# Side-chain preferences of a nanobody against a DUF4375 protein

A tyrosine in a loop of the target lay between two of the starting nanobody's binding loops, CDR1 and CDR3, and was contacted by both. The target was a DUF4375 domain-containing protein from Flavobacteriaceae, and the rest of the site was largely helical.

Target sequence: MENLISKALKKEQNAIIEITKFPDGGAAGYYDLGYILTQIIYRIGENDFYKILKEIPKSERNGFEELIAVGLEYGDNDYNGEMDNKRIETEFPKLFEILNK

Starting nanobody (VHH) sequence: QVQLVESGGGLVQAGGSLRLSCAASGFISSNNVRWWYRQAPGKEREWVAAISPGGSFTWYADSVKGRFTISRDNAKNTVYLQMNSLKPEDTAVYYCNVLRVTSGREKYDYWGQGTQVTVSA

A model of the two together, with the target as the first chain:
């Protein structure tokens, strides 16, 4: 995960794929993995993340939608003390589109 | 209003230890991922470590794994970076960071002023 986060922040495709396959240590780890992935998307931008997903074979795209959805719904990215309750189809419409084709 | 203040930097000999602190204020909640970055002279800022809001999950760059430990005290809204077995290549300004994204998708990237760490051979 550690090197993967550095590489993902530099928009490296293989690192982004490997984040979705990282052992998370259970349900709490899966939540935190979704949150960190969402933070990465916000840092590099939806358009650049979309370009990376576009180059990934469809068979390697499994898990992205669920992880992003978890991070958007249960994360607290505006730091108001409550879950964001955001939906991927609204917050990241380009990602939602490509992940559901 | 939102402030991140790093402290604990200094001059230390190779093999030594330092503990950095990042105190946050002005947030409604401490429920955030806290990031450490560093920037050596003439180099780009690079990611060092991150910690989940509950403190249960920690992530490290390969260059510091096994030597650095990130932790948090949410009652004090403070994140720590314990740096052991320091090397001259760890010499850098260390920055604490939080990325806040509002419901309106406004991004606020908060950085502290940084704390200098210098590791002499």
């Amino acid at each position: 995960m550690e090197n993967l986060i550095s590489k993902a922040l530099k928009k490296e495709q293989n690192a982004i794929i490997e984040i979705t396959k990282f052992p998370d240590g259970g349900a709490a780890g899966y939540y935190d993995l979704g949150y960190i992935l969402t933070q990465i998307i916000y840092r590099i931008g939806e358009n650049d993340f979309y370009k990376i997903l576009k180059e990934i074979p469809k068979s390697e795209r499994n898990g992205f939608e669920e992880l992003i959805a978890v991070g958007l719904e249960y994360g607290d990215n505006d730091y108001n003390g409550e879950m964001d309750n955001k939906r991927i189809e609204t917050e990241f419409p380009k990602l939602f589109e490509i992940l559901n084709k | 209003q939102v402030q991140l203040v790093e402290s604990g930097g200094g001059l230390v000999q190779a093999g030594g230890s330092l503990r950095l602190s990042c105190a946050a204020s002005g947030f409604i909640s401490s429920n955030n991922v806290r990031w450490w970055y560093r920037q050596a002279p003439g180099k780009e800022r690079e990611w060092v470590a991150a910690i989940s809001p509950g403190g249960s999950f920690t992530w490290y760059a390969d260059s510091v794994k096994g030597r650095f430990t990130i932790s948090r005290d949410n009652a004090k809204n403070t994140v720590y970076l314990q740096m052991n077995s320091l090397k001259p290549e760890d010499t850098a300004v260390y920055y604490c960071n939080v990325l806040r994204v509002t419901s309106g998708r406004e991004k606020y990237d908060y950085w502290g002023q940084g704390t200098q760490v210098t590791v002499s051979a």

All structures and binding effects were computed, and experiments might show otherwise. Each step altered the working design, meaning the best binder up to that point, so every substituted residue belonged to the binder. Numbering is sequential along each chain and follows no antibody scheme.

## CDR1 and CDR3 against the helical face and acidic loop

The first step put alanine in place of Val33, a CDR1 residue that had rested against the target's helical Tyr35 and Ile36. When alanine was introduced, the predicted complex was tighter, and the substitution was carried forward. Ala33 kept only the Tyr35 contact. A smaller side chain may have eased the fit against the helix, although the contacts alone did not explain the gain.

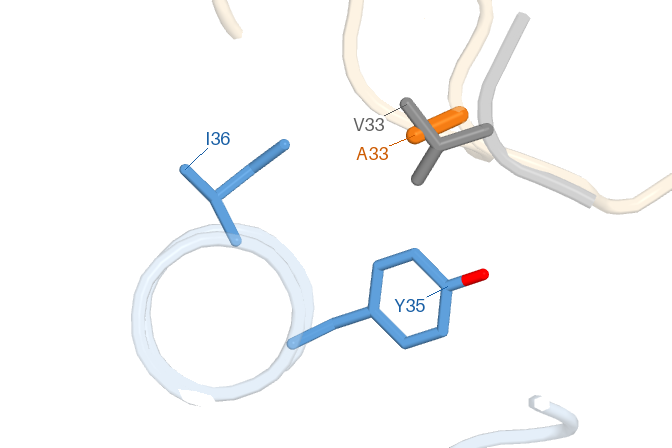
Alanine in place of Val33 beside target Tyr35 and Ile36, with the old side chain gray, the new one orange and target residues blue. Here and below, any dashes link polar atoms that lie close in one sampled model; only those that persist from model to model count as bonds in the text.

Glutamine was then tried in place of Lys107, which had hydrogen-bonded from CDR3 to the backbone of target Tyr42. As we read the prediction, this was of little consequence for binding, and the working design kept lysine. Gln107 lay against Tyr42, suggesting that neutral packing could stand in for the bond.

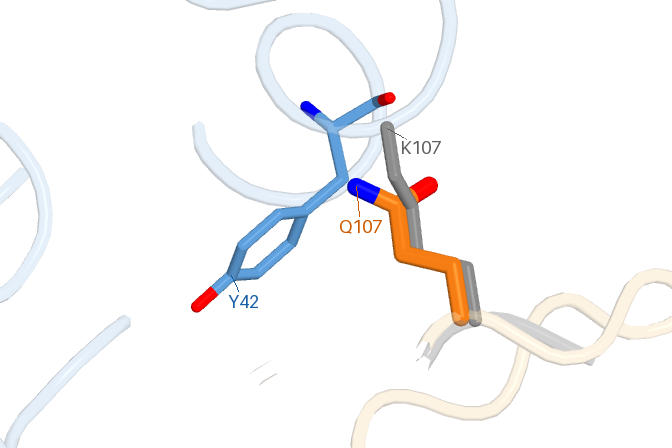
Glutamine in place of Lys107, with target Tyr42.

Lysine went in place of Ile28, a CDR1 residue that had touched target Asn80 and shared a backbone hydrogen bond with target Tyr79. Our model estimated essentially no change in binding, and isoleucine stayed. Both contacts persisted, probably because neither required a particular side chain.

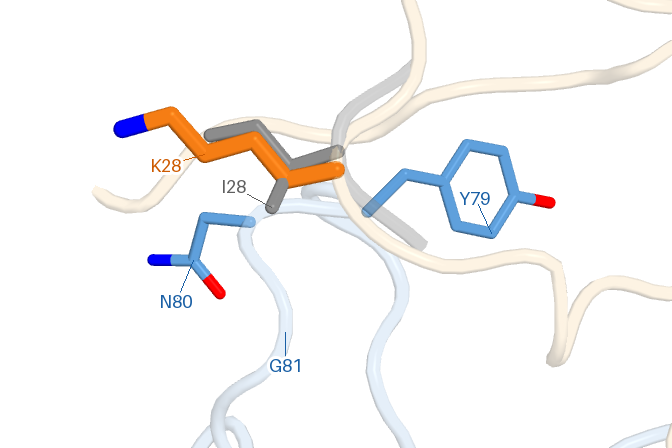
Lysine in place of Ile28, with target Tyr79, Asn80 and Gly81.

Histidine was introduced in place of Arg100 in CDR3. The arginine had lain along target Asp78 and Tyr79, forming a salt bridge with Asp78 and a hydrogen bond to its backbone. With histidine, the binder's predicted hold loosened greatly, and the variant was dropped. It could not be placed reliably on the target. Histidine, shorter and mostly uncharged, presumably could not reproduce the arginine's interactions.

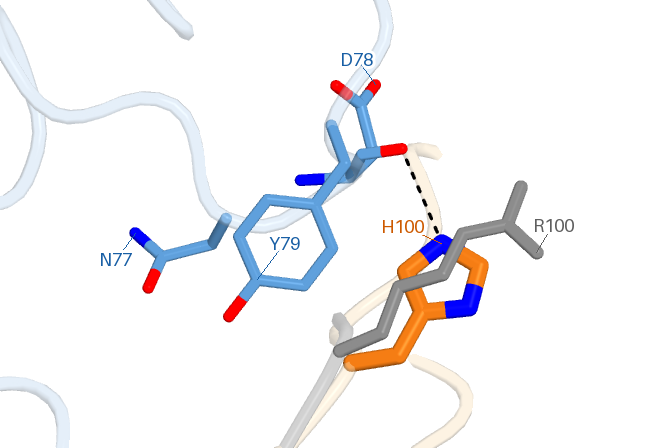
Histidine in place of Arg100, with target Asn77, Asp78 and Tyr79.

The next step combined serine in place of Arg105 with glutamine in place of Lys107. Arg105 had formed a salt bridge with target Glu91 and bonded to the backbone of target Thr90, while Lys107 had bonded to that of target Tyr42. Relative to the working design, the pair raised predicted affinity, and both were adopted.

Ser105 hydrogen-bonded to target Lys86 and Glu91, Gln107 rested on Tyr42, and binder Val101 gained contact with target Asn77. Since glutamine alone had been neutral, serine was the likely source of the gain. Its small hydroxyl could serve both a basic and an acidic neighbor without bringing positive charge near Lys86.

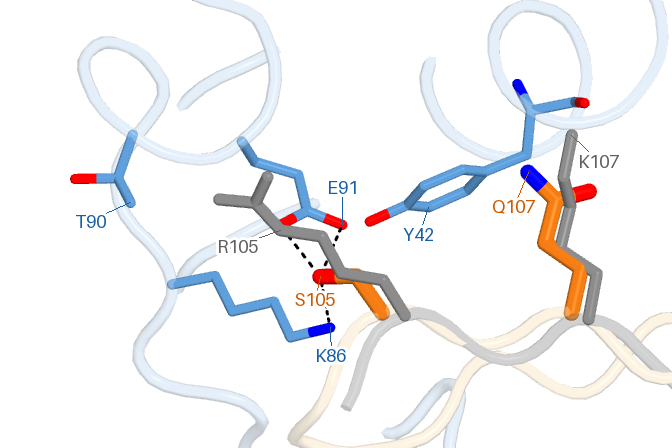
Serine in place of Arg105 and glutamine in place of Lys107, with target Tyr42, Lys86, Thr90 and Glu91.

Tyrosine in place of Arg100, the partner of target Asp78, was paired with serine in place of Val101. The valine had touched target Tyr42 and Asn77 and made backbone hydrogen bonds with Asn77 and Asp78. The double substitution severely hurt predicted binding and was discarded. No dependable bound arrangement emerged, so the loss of both a charge pair and nonpolar packing was only a plausible cause.

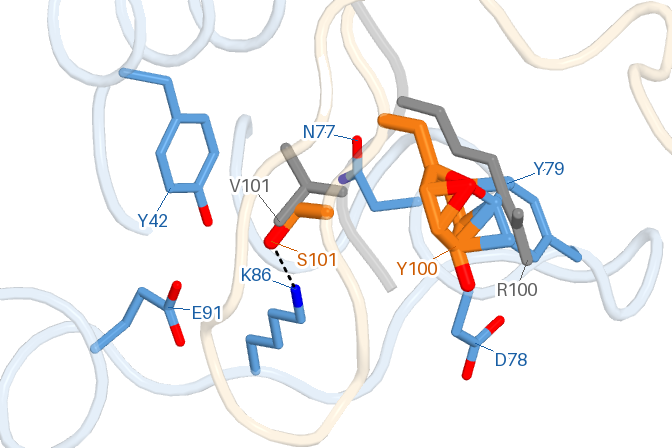
Tyrosine in place of Arg100 and serine in place of Val101, with target residues including Tyr42, Asn77, Asp78 and Tyr79.

Tyrosine was also examined alone in place of Arg100, which had engaged target Asp78 and Tyr79. When it was introduced, the modelled complex was weaker, and arginine was retained. The ring still touched both residues but made neither the salt bridge nor the hydrogen bond, and binder Ser29 lost contact with Tyr79. Packing alone was apparently insufficient. The larger loss in the preceding step suggested that Ser101 had added harm.

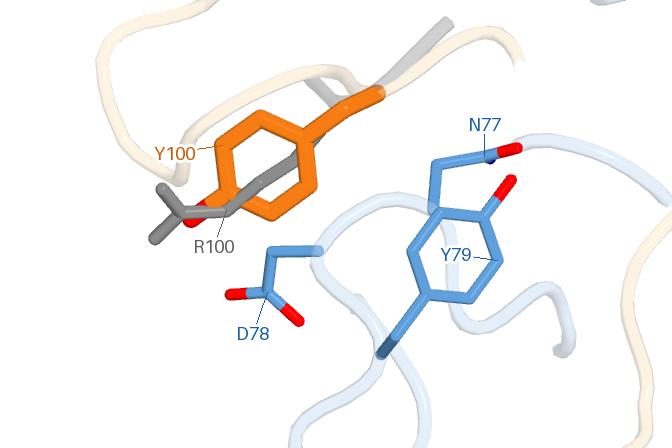
Tyrosine in place of Arg100, with target Asn77, Asp78 and Tyr79.

## CDR1 and CDR2 around target Tyr79 and Asp32

Isoleucine in place of Asn32 was combined with tyrosine in place of Phe57. Asn32 had touched target Tyr79, while Phe57, in CDR2, had covered target Phe22, Pro23, Asp24, Gly29, Asp32 and Leu33. In our reading, the pair made little difference to predicted binding, and neither was kept. Ile32 still met Tyr79, and Tyr57 preserved much of the ring's packing while hydrogen-bonding to the Pro23 backbone. Both may have been adequate replacements, though opposing effects could have cancelled.

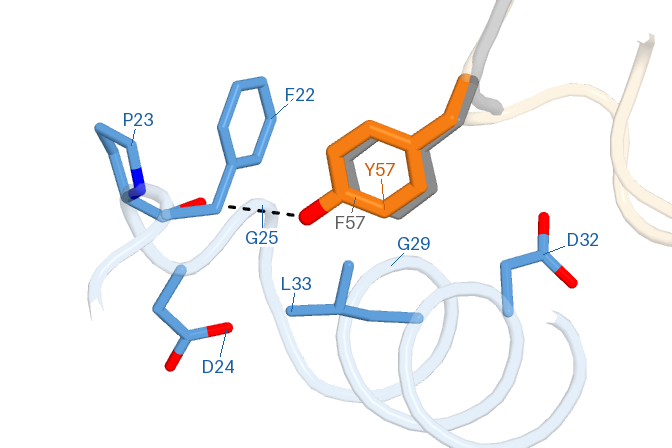
Tyrosine in place of Phe57, with target residues including Phe22, Pro23, Gly29, Asp32 and Leu33.

Tyrosine next went in place of Ile28, the neighbor of target Asn80 and backbone partner of target Tyr79. The model estimated that binding was about the same, and the working design stood. Tyr28 touched Asn80 without the backbone bond. Together with the lysine result, this suggested a tolerant position.

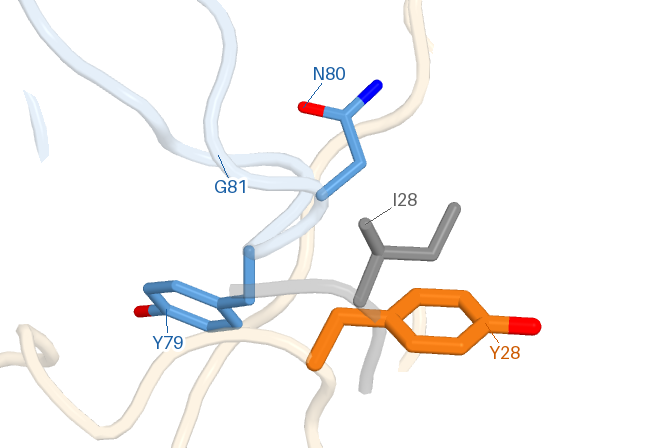
Tyrosine in place of Ile28, with target Tyr79, Asn80 and Gly81.

Lysine was put in place of Asn32, which had leaned on target Tyr79. With this substitution, the computed hold on the target loosened, and asparagine stayed. Lys32 kept the Tyr79 contact and added a salt bridge to target Asp76 and a hydrogen bond to its backbone. However, binder Ser29 lost its backbone bond with Tyr79, and binder Ser56 its hydrogen bond to target Asp32. Reaching the new partner may have shifted the binder at the expense of existing contacts.

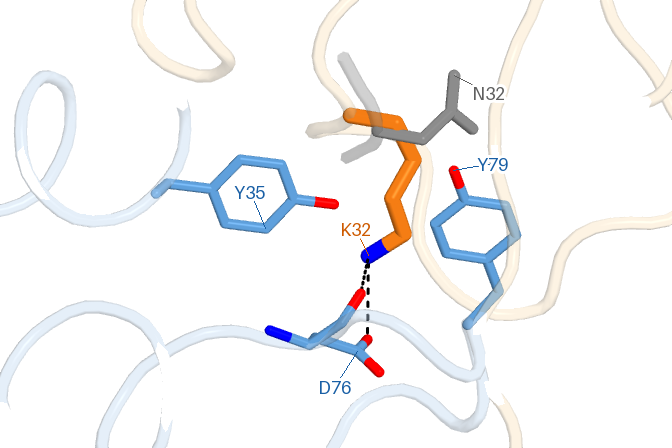
Lysine in place of Asn32, with target Tyr35, Asp76 and Tyr79.

## CDR3 along target Asp78, Lys86 and Glu91

Aspartate was tested in place of Arg100, the residue salt-bridged to target Asp78. Against the working design, it lowered predicted affinity sharply and was rejected. Asp100 touched only target Tyr79, and binder Ile28 lost its packing against target Asn80. Repulsion between the two carboxylates probably compounded the loss of the bridge.

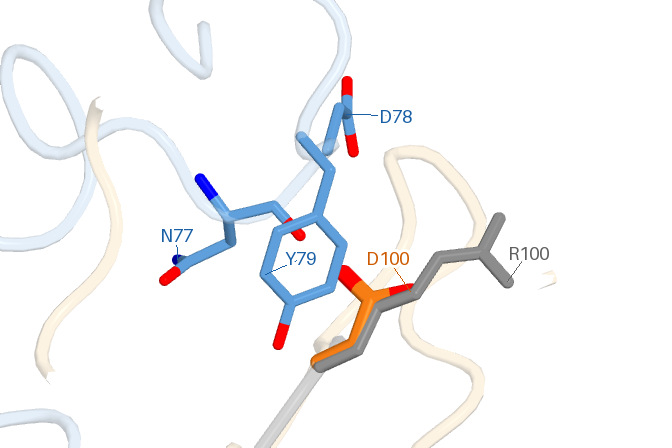
Aspartate in place of Arg100, with target Asn77, Asp78 and Tyr79.

Arginine went in place of Thr102, whose backbone had hydrogen-bonded to target Lys86. The substitution badly hurt modelled binding and was not kept. That bond survived, but binder Ser105 lost its own bond to Lys86, and binder Val101 no longer packed against target Asn77. A long cationic side chain near the lysine may have unsettled this stretch of CDR3.

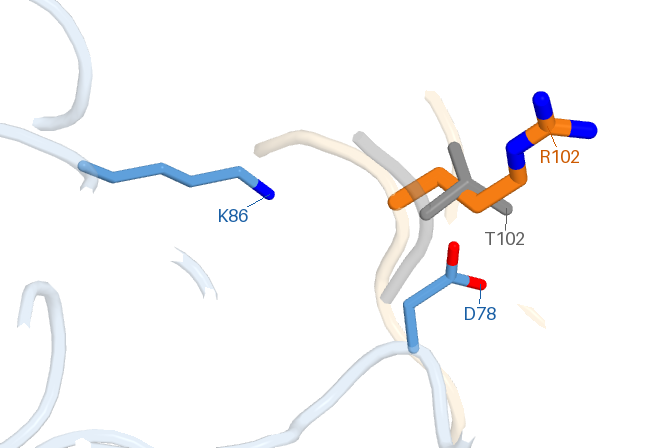
Arginine in place of Thr102, with target Asp78 and Lys86.

Isoleucine was tried in place of Ser105, the hydrogen-bond partner of target Lys86 and Glu91. Once it was introduced, the predicted complex was far weaker, so serine remained. Ile105 found no persistent contact, and the salt bridge from binder Arg100 to target Asp78 disappeared. A branched hydrocarbon cannot replace a hydroxyl's bonds, and the mismatch seemed to spread along the loop.

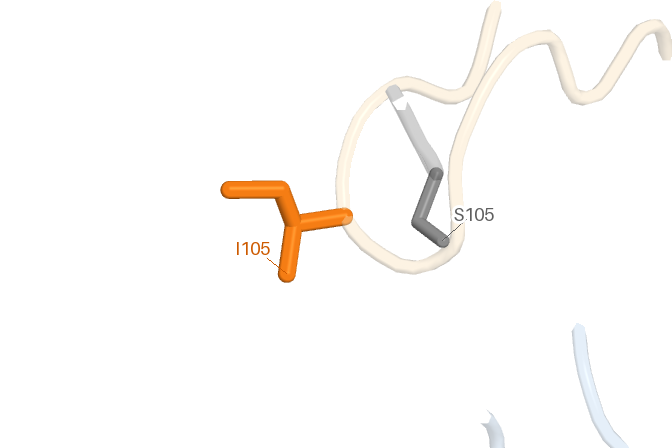
Isoleucine in place of Ser105, with the old binder overlaid on the new pose and no target residue near enough to draw.

## Contacts across the helical face and the adjoining loop

Threonine was introduced in place of Trp35, whose ring had spanned target Ile5, Ile36 and Arg43. We read the prediction as a large loss for binding, and tryptophan was retained. Thr35 only grazed Arg43. The broad indole probably filled a space against the helices that a short side chain left empty.

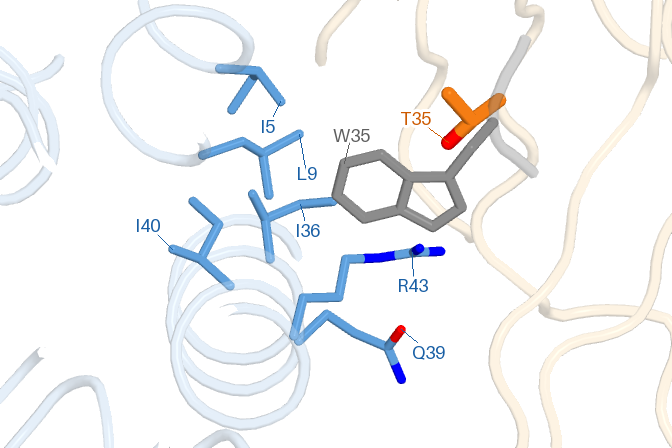
Threonine in place of Trp35, with target Ile5, Leu9, Ile36, Gln39, Ile40 and Arg43.

Glutamine in place of Arg100 was combined with tyrosine in place of Ser103. The arginine had engaged target Asp78 and Tyr79, whereas the serine had only brushed target Asp78 and Lys86. Our model estimated that the pair diminished binding, and it was set aside. Gln100 kept the packing and the bond to the Asp78 backbone but lacked the salt bridge, while the Tyr103 backbone bonded to Lys86. The missing charge may have mattered, but this step could not separate the two substitutions.

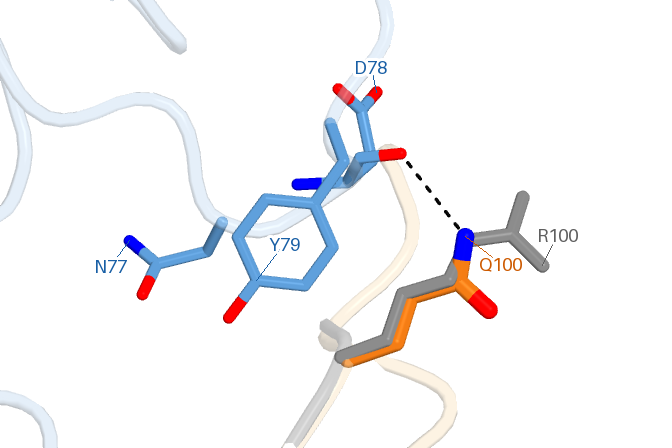
Glutamine in place of Arg100, with target Asn77, Asp78 and Tyr79.

Glycine went in place of Trp59, a CDR2 residue that had rested on target Ile5 and Ile36. With glycine, the predicted hold tightened, and this variant became the working design. Gly59 made only glancing contact with target Asn3, Ile5 and Ser6. Elsewhere, binder Trp35 reached target Leu9, binder Tyr37 hydrogen-bonded to target Arg43, and binder Ala33 exchanged target Tyr35 for Gln39. Removing the bulky ring may have let the binder settle differently against the helices.

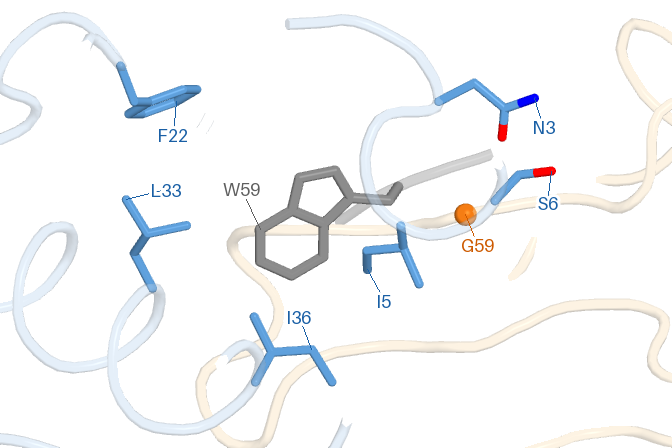
Glycine in place of Trp59, with target residues including Asn3, Ile5, Ser6 and Ile36.

Proline was then put in place of Arg100, which still engaged target Asp78 and Tyr79. With the updated working design as the baseline, it lowered expected affinity and was not adopted. Pro100 had no lasting target contact, and binder Gly55 lost its backbone bond to target Asp32. As with the other replacements here, losing arginine's reach and charge was a likely cause.

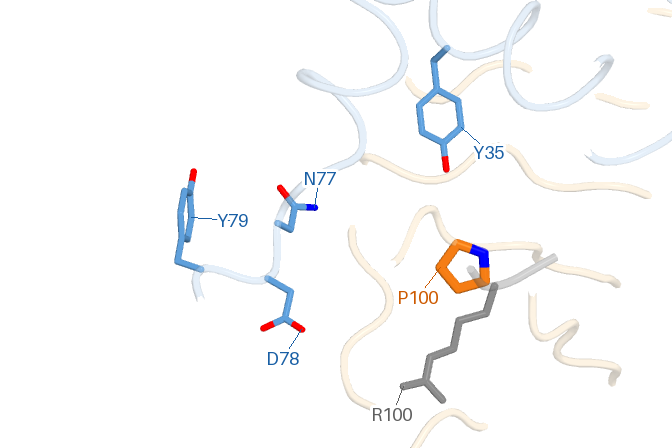
Proline in place of Arg100, with target Tyr35, Asn77, Asp78 and Tyr79.

Arginine in place of Ala33 was paired with alanine in place of Gly59. Ala33 had touched target Gln39, and Gly59 had skimmed target Asn3, Ile5 and Ser6. The combination greatly hurt predicted binding and was discarded. Arg33 reached target Tyr35 and Tyr79 and formed a salt bridge with target Asp76, while Ala59 scarcely met Ile5. Binder Asn32 lost Tyr79, and binder Trp35 and Ser52 lost target Ile36. Crowding by arginine would fit the earlier preference for alanine over valine, but neither substitution was isolated.

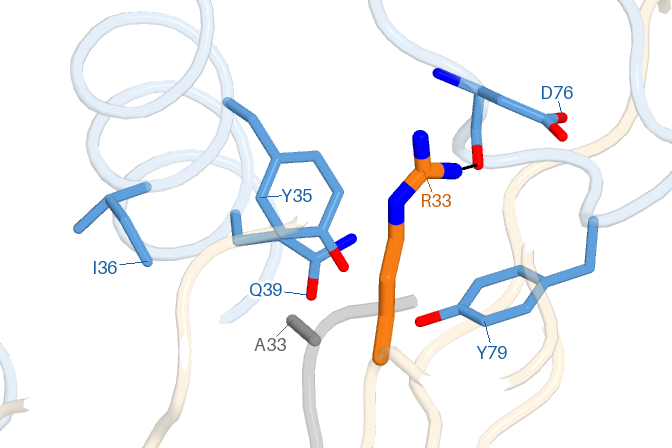
Arginine in place of Ala33, with target Tyr35, Ile36, Gln39, Asp76 and Tyr79.

Tyrosine was tested alone in place of Ser103, which had lightly touched target Asp78 and Lys86. When it was introduced, the computed complex was weaker, and serine stayed. The Tyr103 backbone gained a hydrogen bond to Lys86, so the contacts did not explain the loss. The result also cautioned against blaming Gln100 alone for the earlier paired outcome.

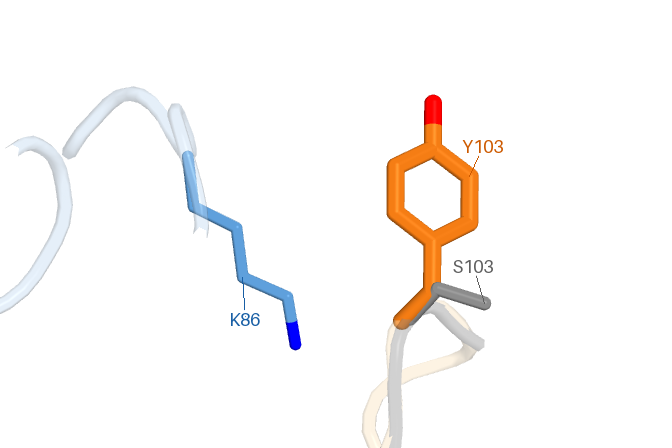
Tyrosine in place of Ser103, with target Lys86.

## The interface as a whole

The best design overall carried alanine in place of Val33, glycine in place of Trp59, serine in place of Arg105 and glutamine in place of Lys107. It was predicted to bind far better than the starting nanobody, with moderate confidence in the modelled interface.

Final nanobody sequence: QVQLVESGGGLVQAGGSLRLSCAASGFISSNNARWWYRQAPGKEREWVAAISPGGSFTGYADSVKGRFTISRDNAKNTVYLQMNSLKPEDTAVYYCNVLRVTSGSEQYDYWGQGTQVTVSA

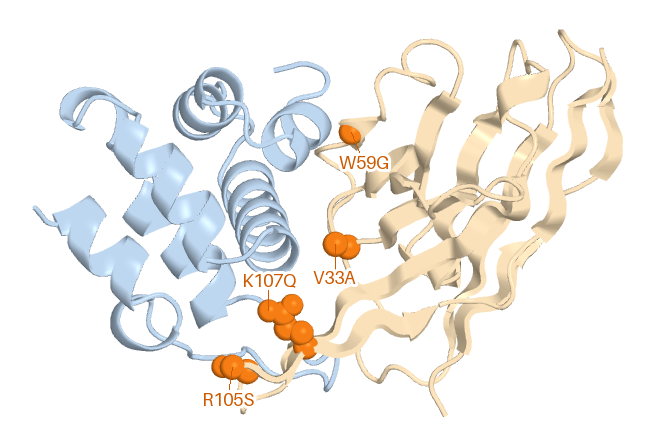
The final complex, with the target pale blue, the binder pale orange and side chains that differ from the start as orange spheres.

The predictions favored a binder that held the target's acidic loop through CDR3. Binder position 100 called for arginine, pairing with target Asp78 and lying against target Tyr79, and every variant lacking it fared worse. Beside it, binder Val101 supplied packing and backbone bonds, while a small hydroxyl side chain at 105 suited target Lys86 and Glu91. On the helical face, the predictions favored a large aromatic at binder position 35 but small residues at 33 and 59. Binder position 28 tolerated varied side chains, and 107 accepted lysine or glutamine. Hydrogen bonds from CDR2 to target Asp32 and polar contacts with target Arg43 completed the interface, though these were not tested directly.

The predictions disfavored negative charge at binder position 100, arginine at 102, tyrosine at 103, isoleucine at 105 and a short side chain at 35. They also gave no support to reaching for target Asp76 with long basic residues from CDR1, since both variants that formed that salt bridge lost established contacts and were predicted to bind more weakly.